Side-chain replacements in an antibody Fv against FliW

The target was the flagellar assembly factor FliW from Microbacteriaceae: MTTTVEFLAAPVGLEPLRDFQLSPVDGADHLYALRSLADPDVRLYLLDGMLFPSYAPELTDEQAAELALRSSDDAALYLVVNPSTAQMTVNLLAPIVVNARSGRAAQVILEDKTWSIAAPLSGLI

The starting Fv, with each chain numbered sequentially, was: VH: QVQLVQSGAEVKKPGASVKVSCKAFGYTRSLDSIHWVRQAPGQGLEWVGWIIPPIGETNYAQKFQGRVTMTRDTSISTAYMELSRLRSDDTAVYYCARNDVRTGAFDIWGQGTMVTVSS VL: DIQMTQSPSSVSASVGDRVTIACRASESVSSFLNWYQQRPGKAPQLLIYAASNLHSGVPSRFSGSGSGTDFTLTINSLQPEDFATYYCQQLNSSPLTFGGGTKLEIK

All structures and binding effects described here are computed predictions, and none was measured.

Trial 1. Heavy R29N, in CDR-H1, left predicted affinity about the same. The arginine had only grazed target G27, A28 and D29, and the asparagine made no lasting contact. There was apparently little to lose in this setting, and the starting design was retained.

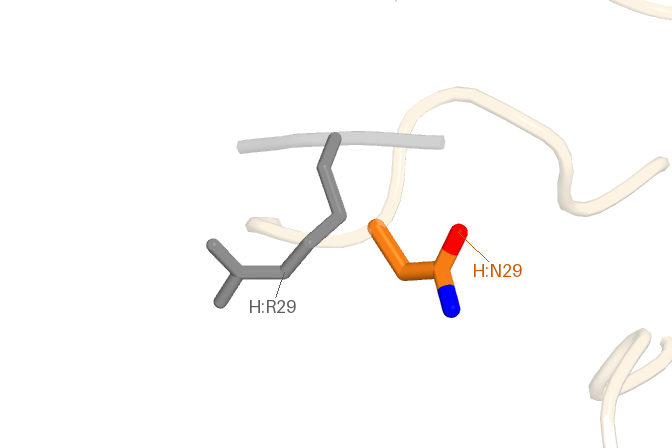
Heavy R29N with the old binder laid onto the new pose, the old side chain gray and the new one orange; target residues, blue in close-ups, are too distant to be drawn here. The close-ups each come from a single predicted structure, whose polar contacts are dashed; the description keeps to bonds found in a majority of the models.

Trial 2. Heavy L31I, also in CDR-H1, gave higher predicted affinity. Both side chains rested against a hydrophobic patch formed by target L31, L47 and M88, so the contacts alone did not explain the gain. Isoleucine is the same size as leucine but branches nearer the backbone, a shape that may have fitted the patch more closely. The replacement was carried forward.

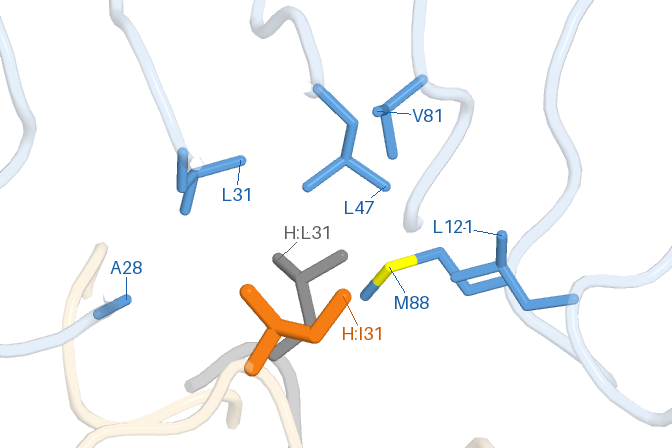
Heavy L31I with target A28, L31, L47, V81, M88 and L121.

Trial 3. With heavy R29L, predicted affinity was lower than for the best design so far. In that design, which now carried heavy I31, the arginine lay against target G27 and D29 and formed a salt bridge with the aspartate. Leucine only brushed target G27. It cannot pair with a carboxylate, which probably accounted for the loss, and arginine stayed.

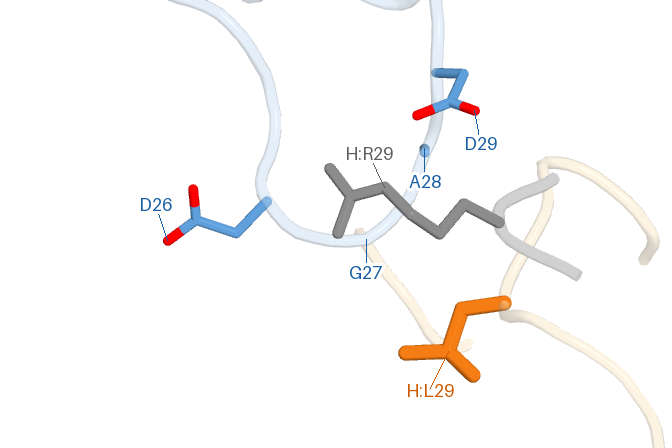
Heavy R29L with target D26, G27, A28 and D29.

Trial 4. Light F32Y, in CDR-L1, made no appreciable difference to predicted affinity. Either ring sat against target Q87 and P120, suggesting that the aromatic surface did the work and the added hydroxyl contributed little. Phenylalanine was kept.

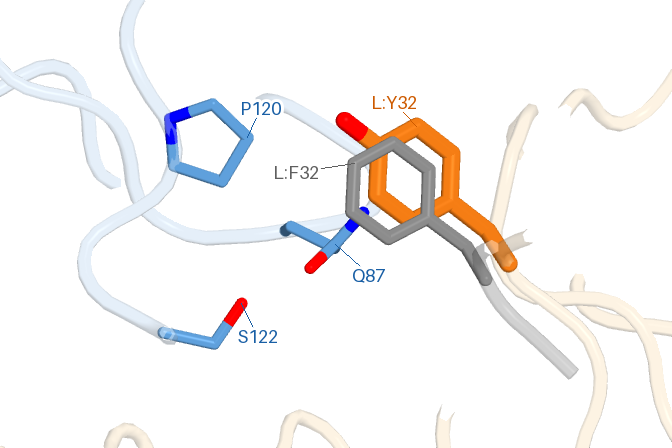
Light F32Y with target Q87, P120 and S122.

Trial 5. Predicted affinity was essentially unchanged by light S30N, in the same loop. Neither small polar side chain held a stable contact with the target, so the exchange probably had little to act on. It was not adopted.

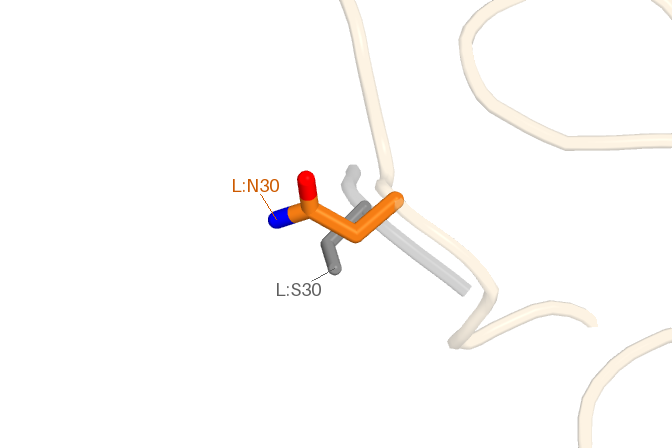
Light S30N, with no target residue near enough to be drawn.

Trial 6. Heavy I31W lowered predicted affinity. Tryptophan kept the isoleucine's contacts with target L47 and M88, reached target A28, D29, L51 and L121, and hydrogen-bonded to the backbone of target D29. Heavy N59 also gained a hydrogen bond to the backbone of target S84. Contact with target L31 was lost, however. The bulky indole may have spread over the surrounding surface without seating where isoleucine did, so that wider contact came with a poorer fit. Isoleucine remained.

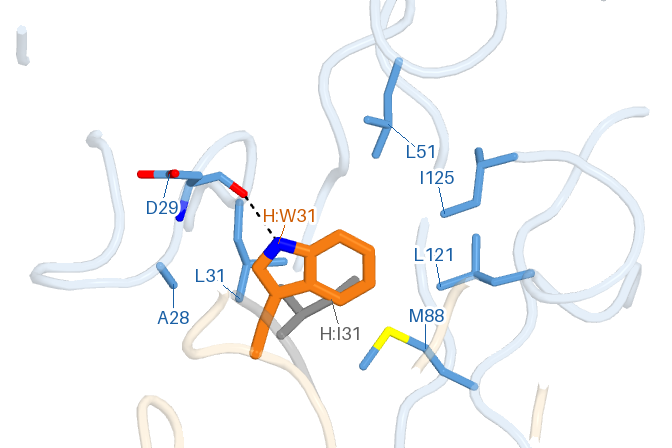
Heavy I31W with target A28, D29, L31, L51, M88, L121 and I125.

Trial 7. The CDR-H3 replacement heavy V101W resulted in lower predicted affinity. Valine had leaned on target L121 while its backbone hydrogen-bonded to that of target S122. Tryptophan gave up both interactions and met target F52 instead, and heavy W50 lost its contact with target S84. The large ring probably kept CDR-H3 from lying close along the target loop. Valine was retained.

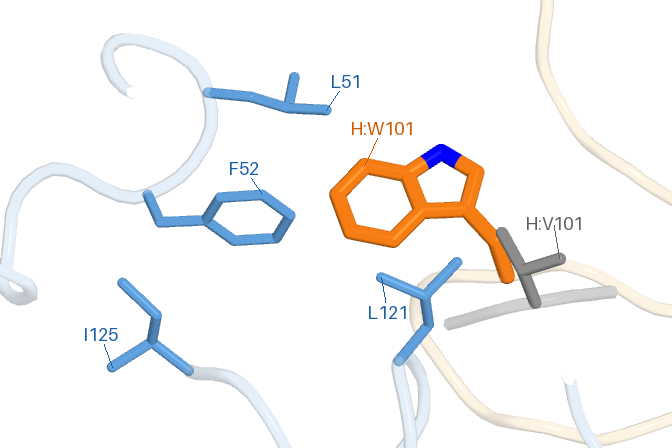
Heavy V101W with target L51, F52, L121 and I125.

Trial 8. Predicted affinity was higher with heavy T103I, further along CDR-H3. Threonine and isoleucine each made only glancing contact with target S122, although elsewhere heavy E57 gained a hydrogen bond to target S84. The local contacts did not explain the result; an indirect effect on the shape of the loop was one possibility. This variant, carrying heavy I31 and I103, became the best design so far.

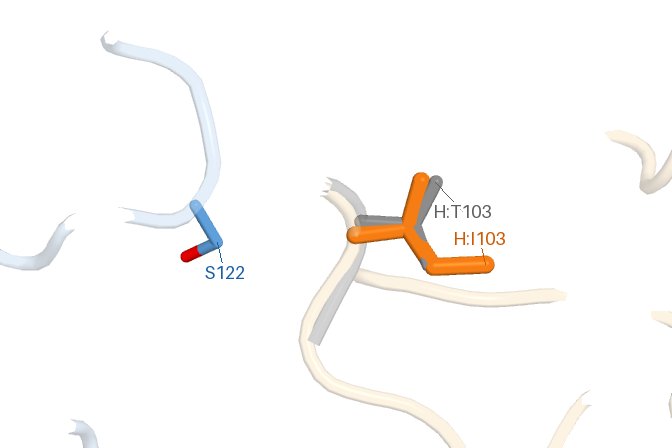
Heavy T103I with target S122.

Trial 9. Heavy R29Y led to lower predicted affinity. Arginine had lain against target G27 and D29, holding the latter through both a salt bridge and a hydrogen bond between backbones. Tyrosine merely skimmed target G27 and A28, and the bond from heavy E57 to target S84 disappeared. As with leucine, losing the charge pair was the likely cause. Asparagine had been tolerated in trial 1, but there the arginine had no salt bridge to lose. The replacement was dropped.

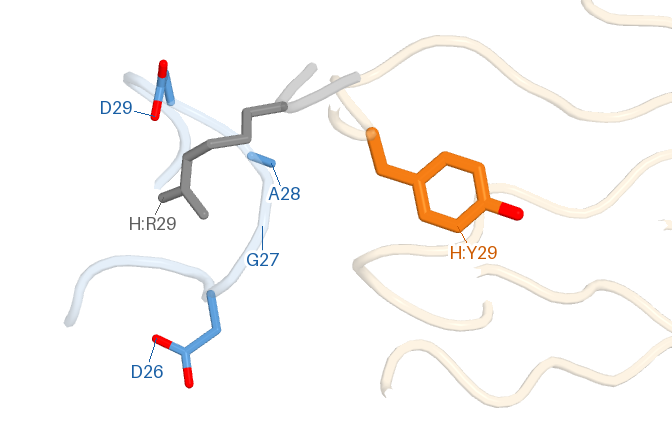
Heavy R29Y with target D26, G27, A28 and D29.

Trial 10. With heavy I55W, in CDR-H2, predicted affinity was far lower. Isoleucine had fitted against target Y45, on a strand, and target P83, in a loop. Tryptophan kept these partners and extended to target L31 and M88, while heavy E57 traded its hydrogen bond to target S84 for contact with target P83. Heavy I31 already used the patch that the indole reached, so crowding may have been responsible, though the contacts did not establish this. Isoleucine stayed.

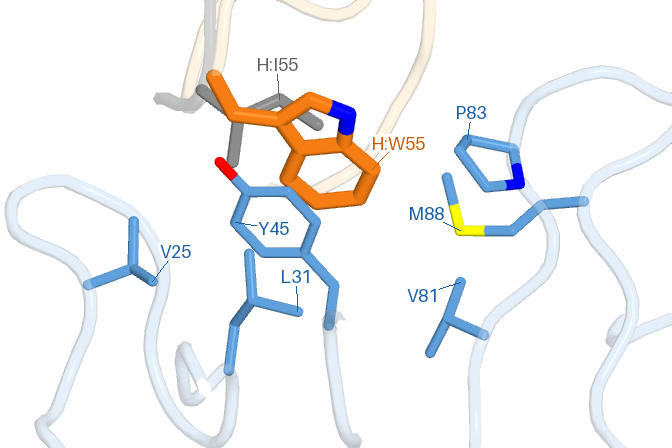
Heavy I55W with target V25, L31, Y45, V81, P83 and M88.

Trial 11. Heavy E57T, nearby in CDR-H2, left predicted affinity roughly where it was. The glutamate's hydrogen bond to target S84 gave way to a faint contact between threonine and the same serine. That bond therefore seemed to be worth little, which also made it a doubtful explanation for trial 8. Glutamate was kept.

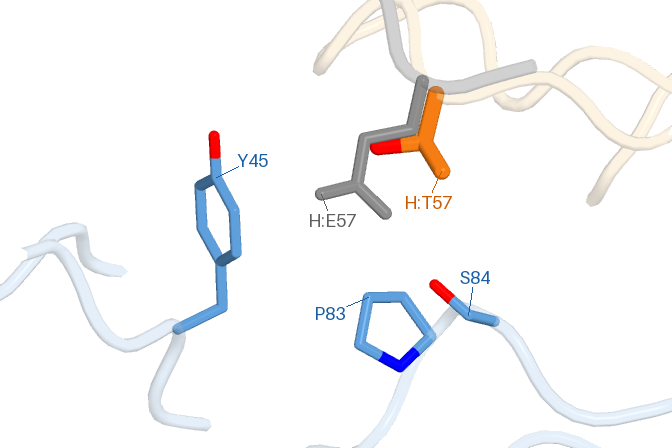
Heavy E57T with target Y45, P83 and S84.

Trial 12. Predicted affinity held about level after light L91G, in CDR-L3. Leucine had touched target Q87 and hydrogen-bonded to it through its own backbone. Glycine lost the packing but preserved the bond, and heavy E57 let go of target S84. The useful part of light position 91 thus appeared to be its main chain. The replacement was not carried forward.

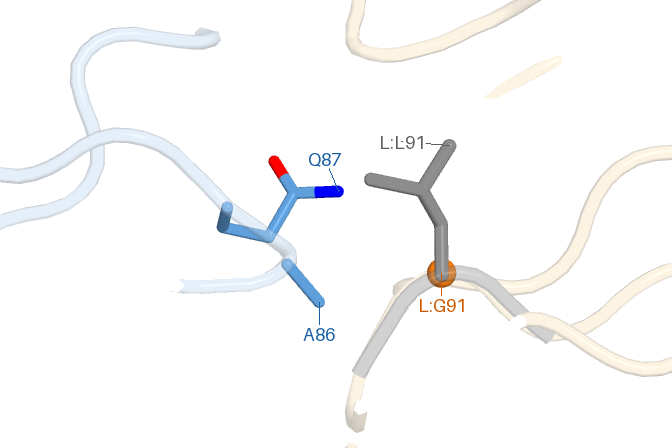
Light L91G with target A86 and Q87.

Trial 13. Heavy I31T made predicted affinity far lower. In the best design so far, isoleucine nestled against target L31 and M88. The threonine variant could not be placed reliably on the target, so its contacts were unknown. Threonine branches as isoleucine does but is smaller and polar, which suggested that this patch needed sufficient nonpolar surface as well as a suitable shape. Isoleucine was retained.

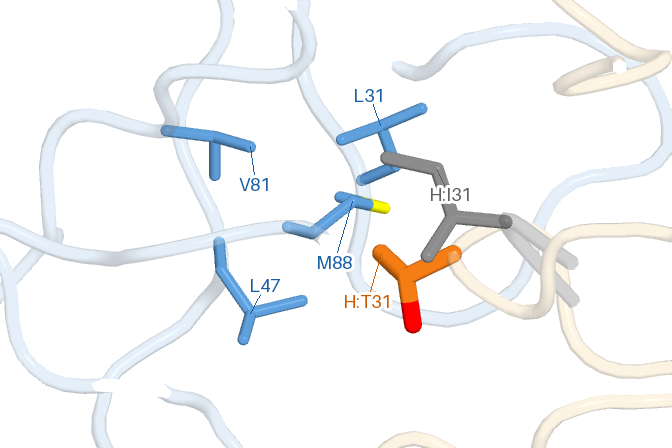
Heavy I31T with target L31, L47, V81 and M88.

Trial 14. Light S94I, in CDR-L3, produced higher predicted affinity. Serine had scarcely reached target A86, whereas isoleucine settled against both T85 and A86 of the target. Heavy W50 gained contact with the same residues, although heavy E57 lost its bond to target S84. The larger side chain probably helped the heavy and light chains close around this loop together. The replacement joined the best design so far.

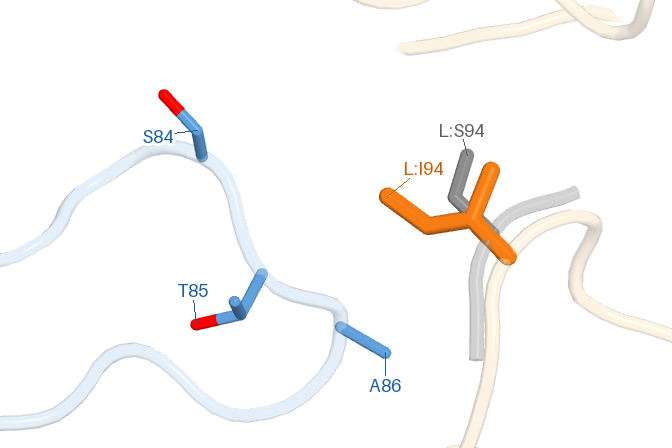
Light S94I with target S84, T85 and A86.

Trial 15. Light I94T gave about the same predicted affinity. Threonine stayed against target A86 but no longer reached target T85. Taken with the serine result, this suggested that a branched side chain able to meet target A86 was enough, and that a hydroxyl was acceptable here. Isoleucine remained in place.

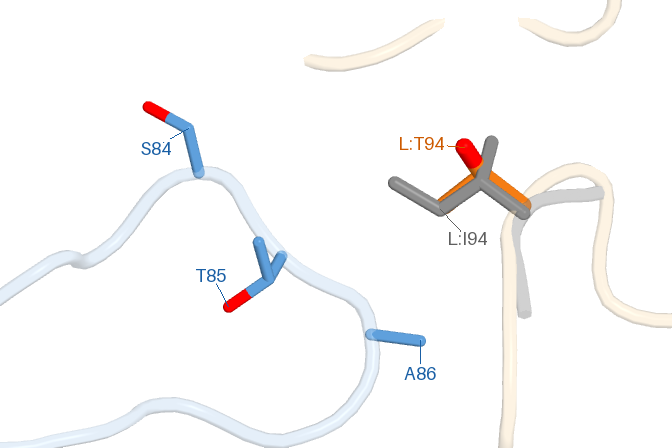
Light I94T with target S84, T85 and A86.

Trial 16. Predicted affinity was far lower with heavy I55R. Isoleucine had rested on the rings of target Y45 and P83, while the arginine variant yielded no trustworthy model of the complex from which to read contacts. A long, charged side chain probably suited this largely nonpolar site poorly. Since tryptophan had also fared badly, compactness seemed to matter too, and isoleucine was kept.

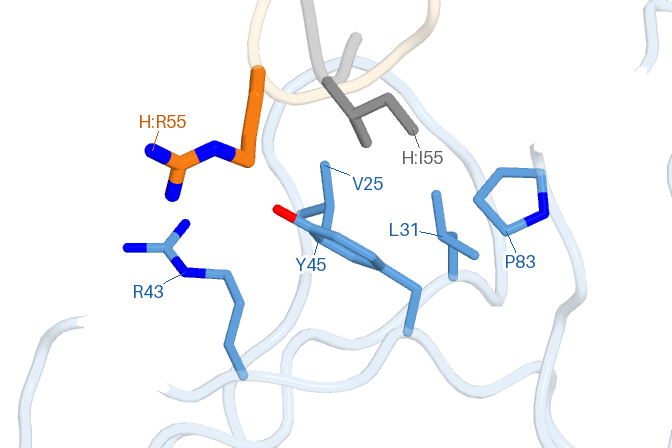
Heavy I55R with target V25, L31, R43, Y45 and P83.

Trial 17. Heavy R102L, in CDR-H3, lowered predicted affinity. Arginine had lain along target I125, hydrogen-bonded to that residue's backbone, and made a main-chain hydrogen bond with target G123. Leucine preserved only the packing against target I125. Nonpolar contact apparently could not make up for the lost bonds at the end of the target chain, and arginine stayed.

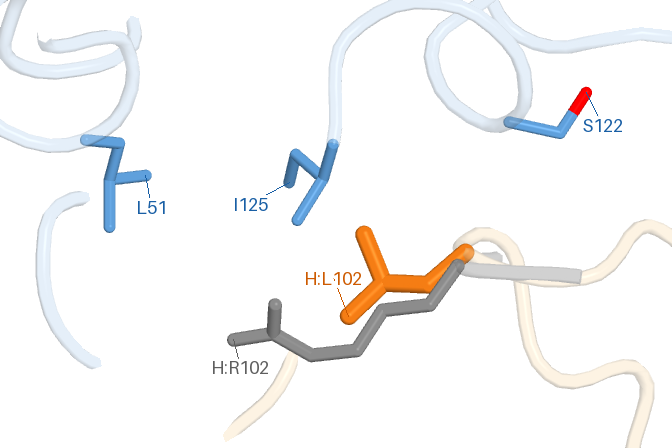
Heavy R102L with target L51, S122 and I125.

The best design overall came from trial 14 and combined heavy L31I, heavy T103I and light S94I. Its predicted affinity was far higher than that of the starting design, and its interface was modelled with confidence.

Its sequence was: VH: QVQLVQSGAEVKKPGASVKVSCKAFGYTRSIDSIHWVRQAPGQGLEWVGWIIPPIGETNYAQKFQGRVTMTRDTSISTAYMELSRLRSDDTAVYYCARNDVRIGAFDIWGQGTMVTVSS VL: DIQMTQSPSSVSASVGDRVTIACRASESVSSFLNWYQQRPGKAPQLLIYAASNLHSGVPSRFSGSGSGTDFTLTINSLQPEDFATYYCQQLNSIPLTFGGGTKLEIK

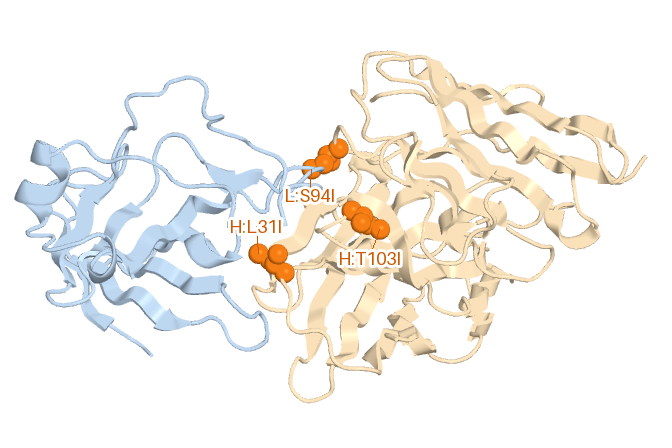
The whole final complex, with the target pale blue, the binder pale orange and the side chains that differ from the start as orange spheres.

Against FliW, the predictions favored compact hydrophobic side chains at the most sensitive positions: isoleucine at heavy 31 against target L31 and M88, isoleucine at heavy 55 against target Y45 and P83, and valine at heavy 101 against target M88 and L121. They also favored arginine at heavy 29, paired with target D29, and at heavy 102, hydrogen-bonded to the target backbone at G123 and I125. Isoleucine or threonine at light 94 suited the target loop around A86, which heavy W50 also covered. Isoleucine was preferred to threonine at heavy 103, for reasons the contacts left unclear.

Light 30, 32 and 91 and heavy 57 tolerated the replacements tried. The changes to avoid, according to the predictions, were tryptophan at heavy 31, 55 or 101, a polar or charged side chain at heavy 31 or 55, and the loss of either arginine where its polar contacts had formed.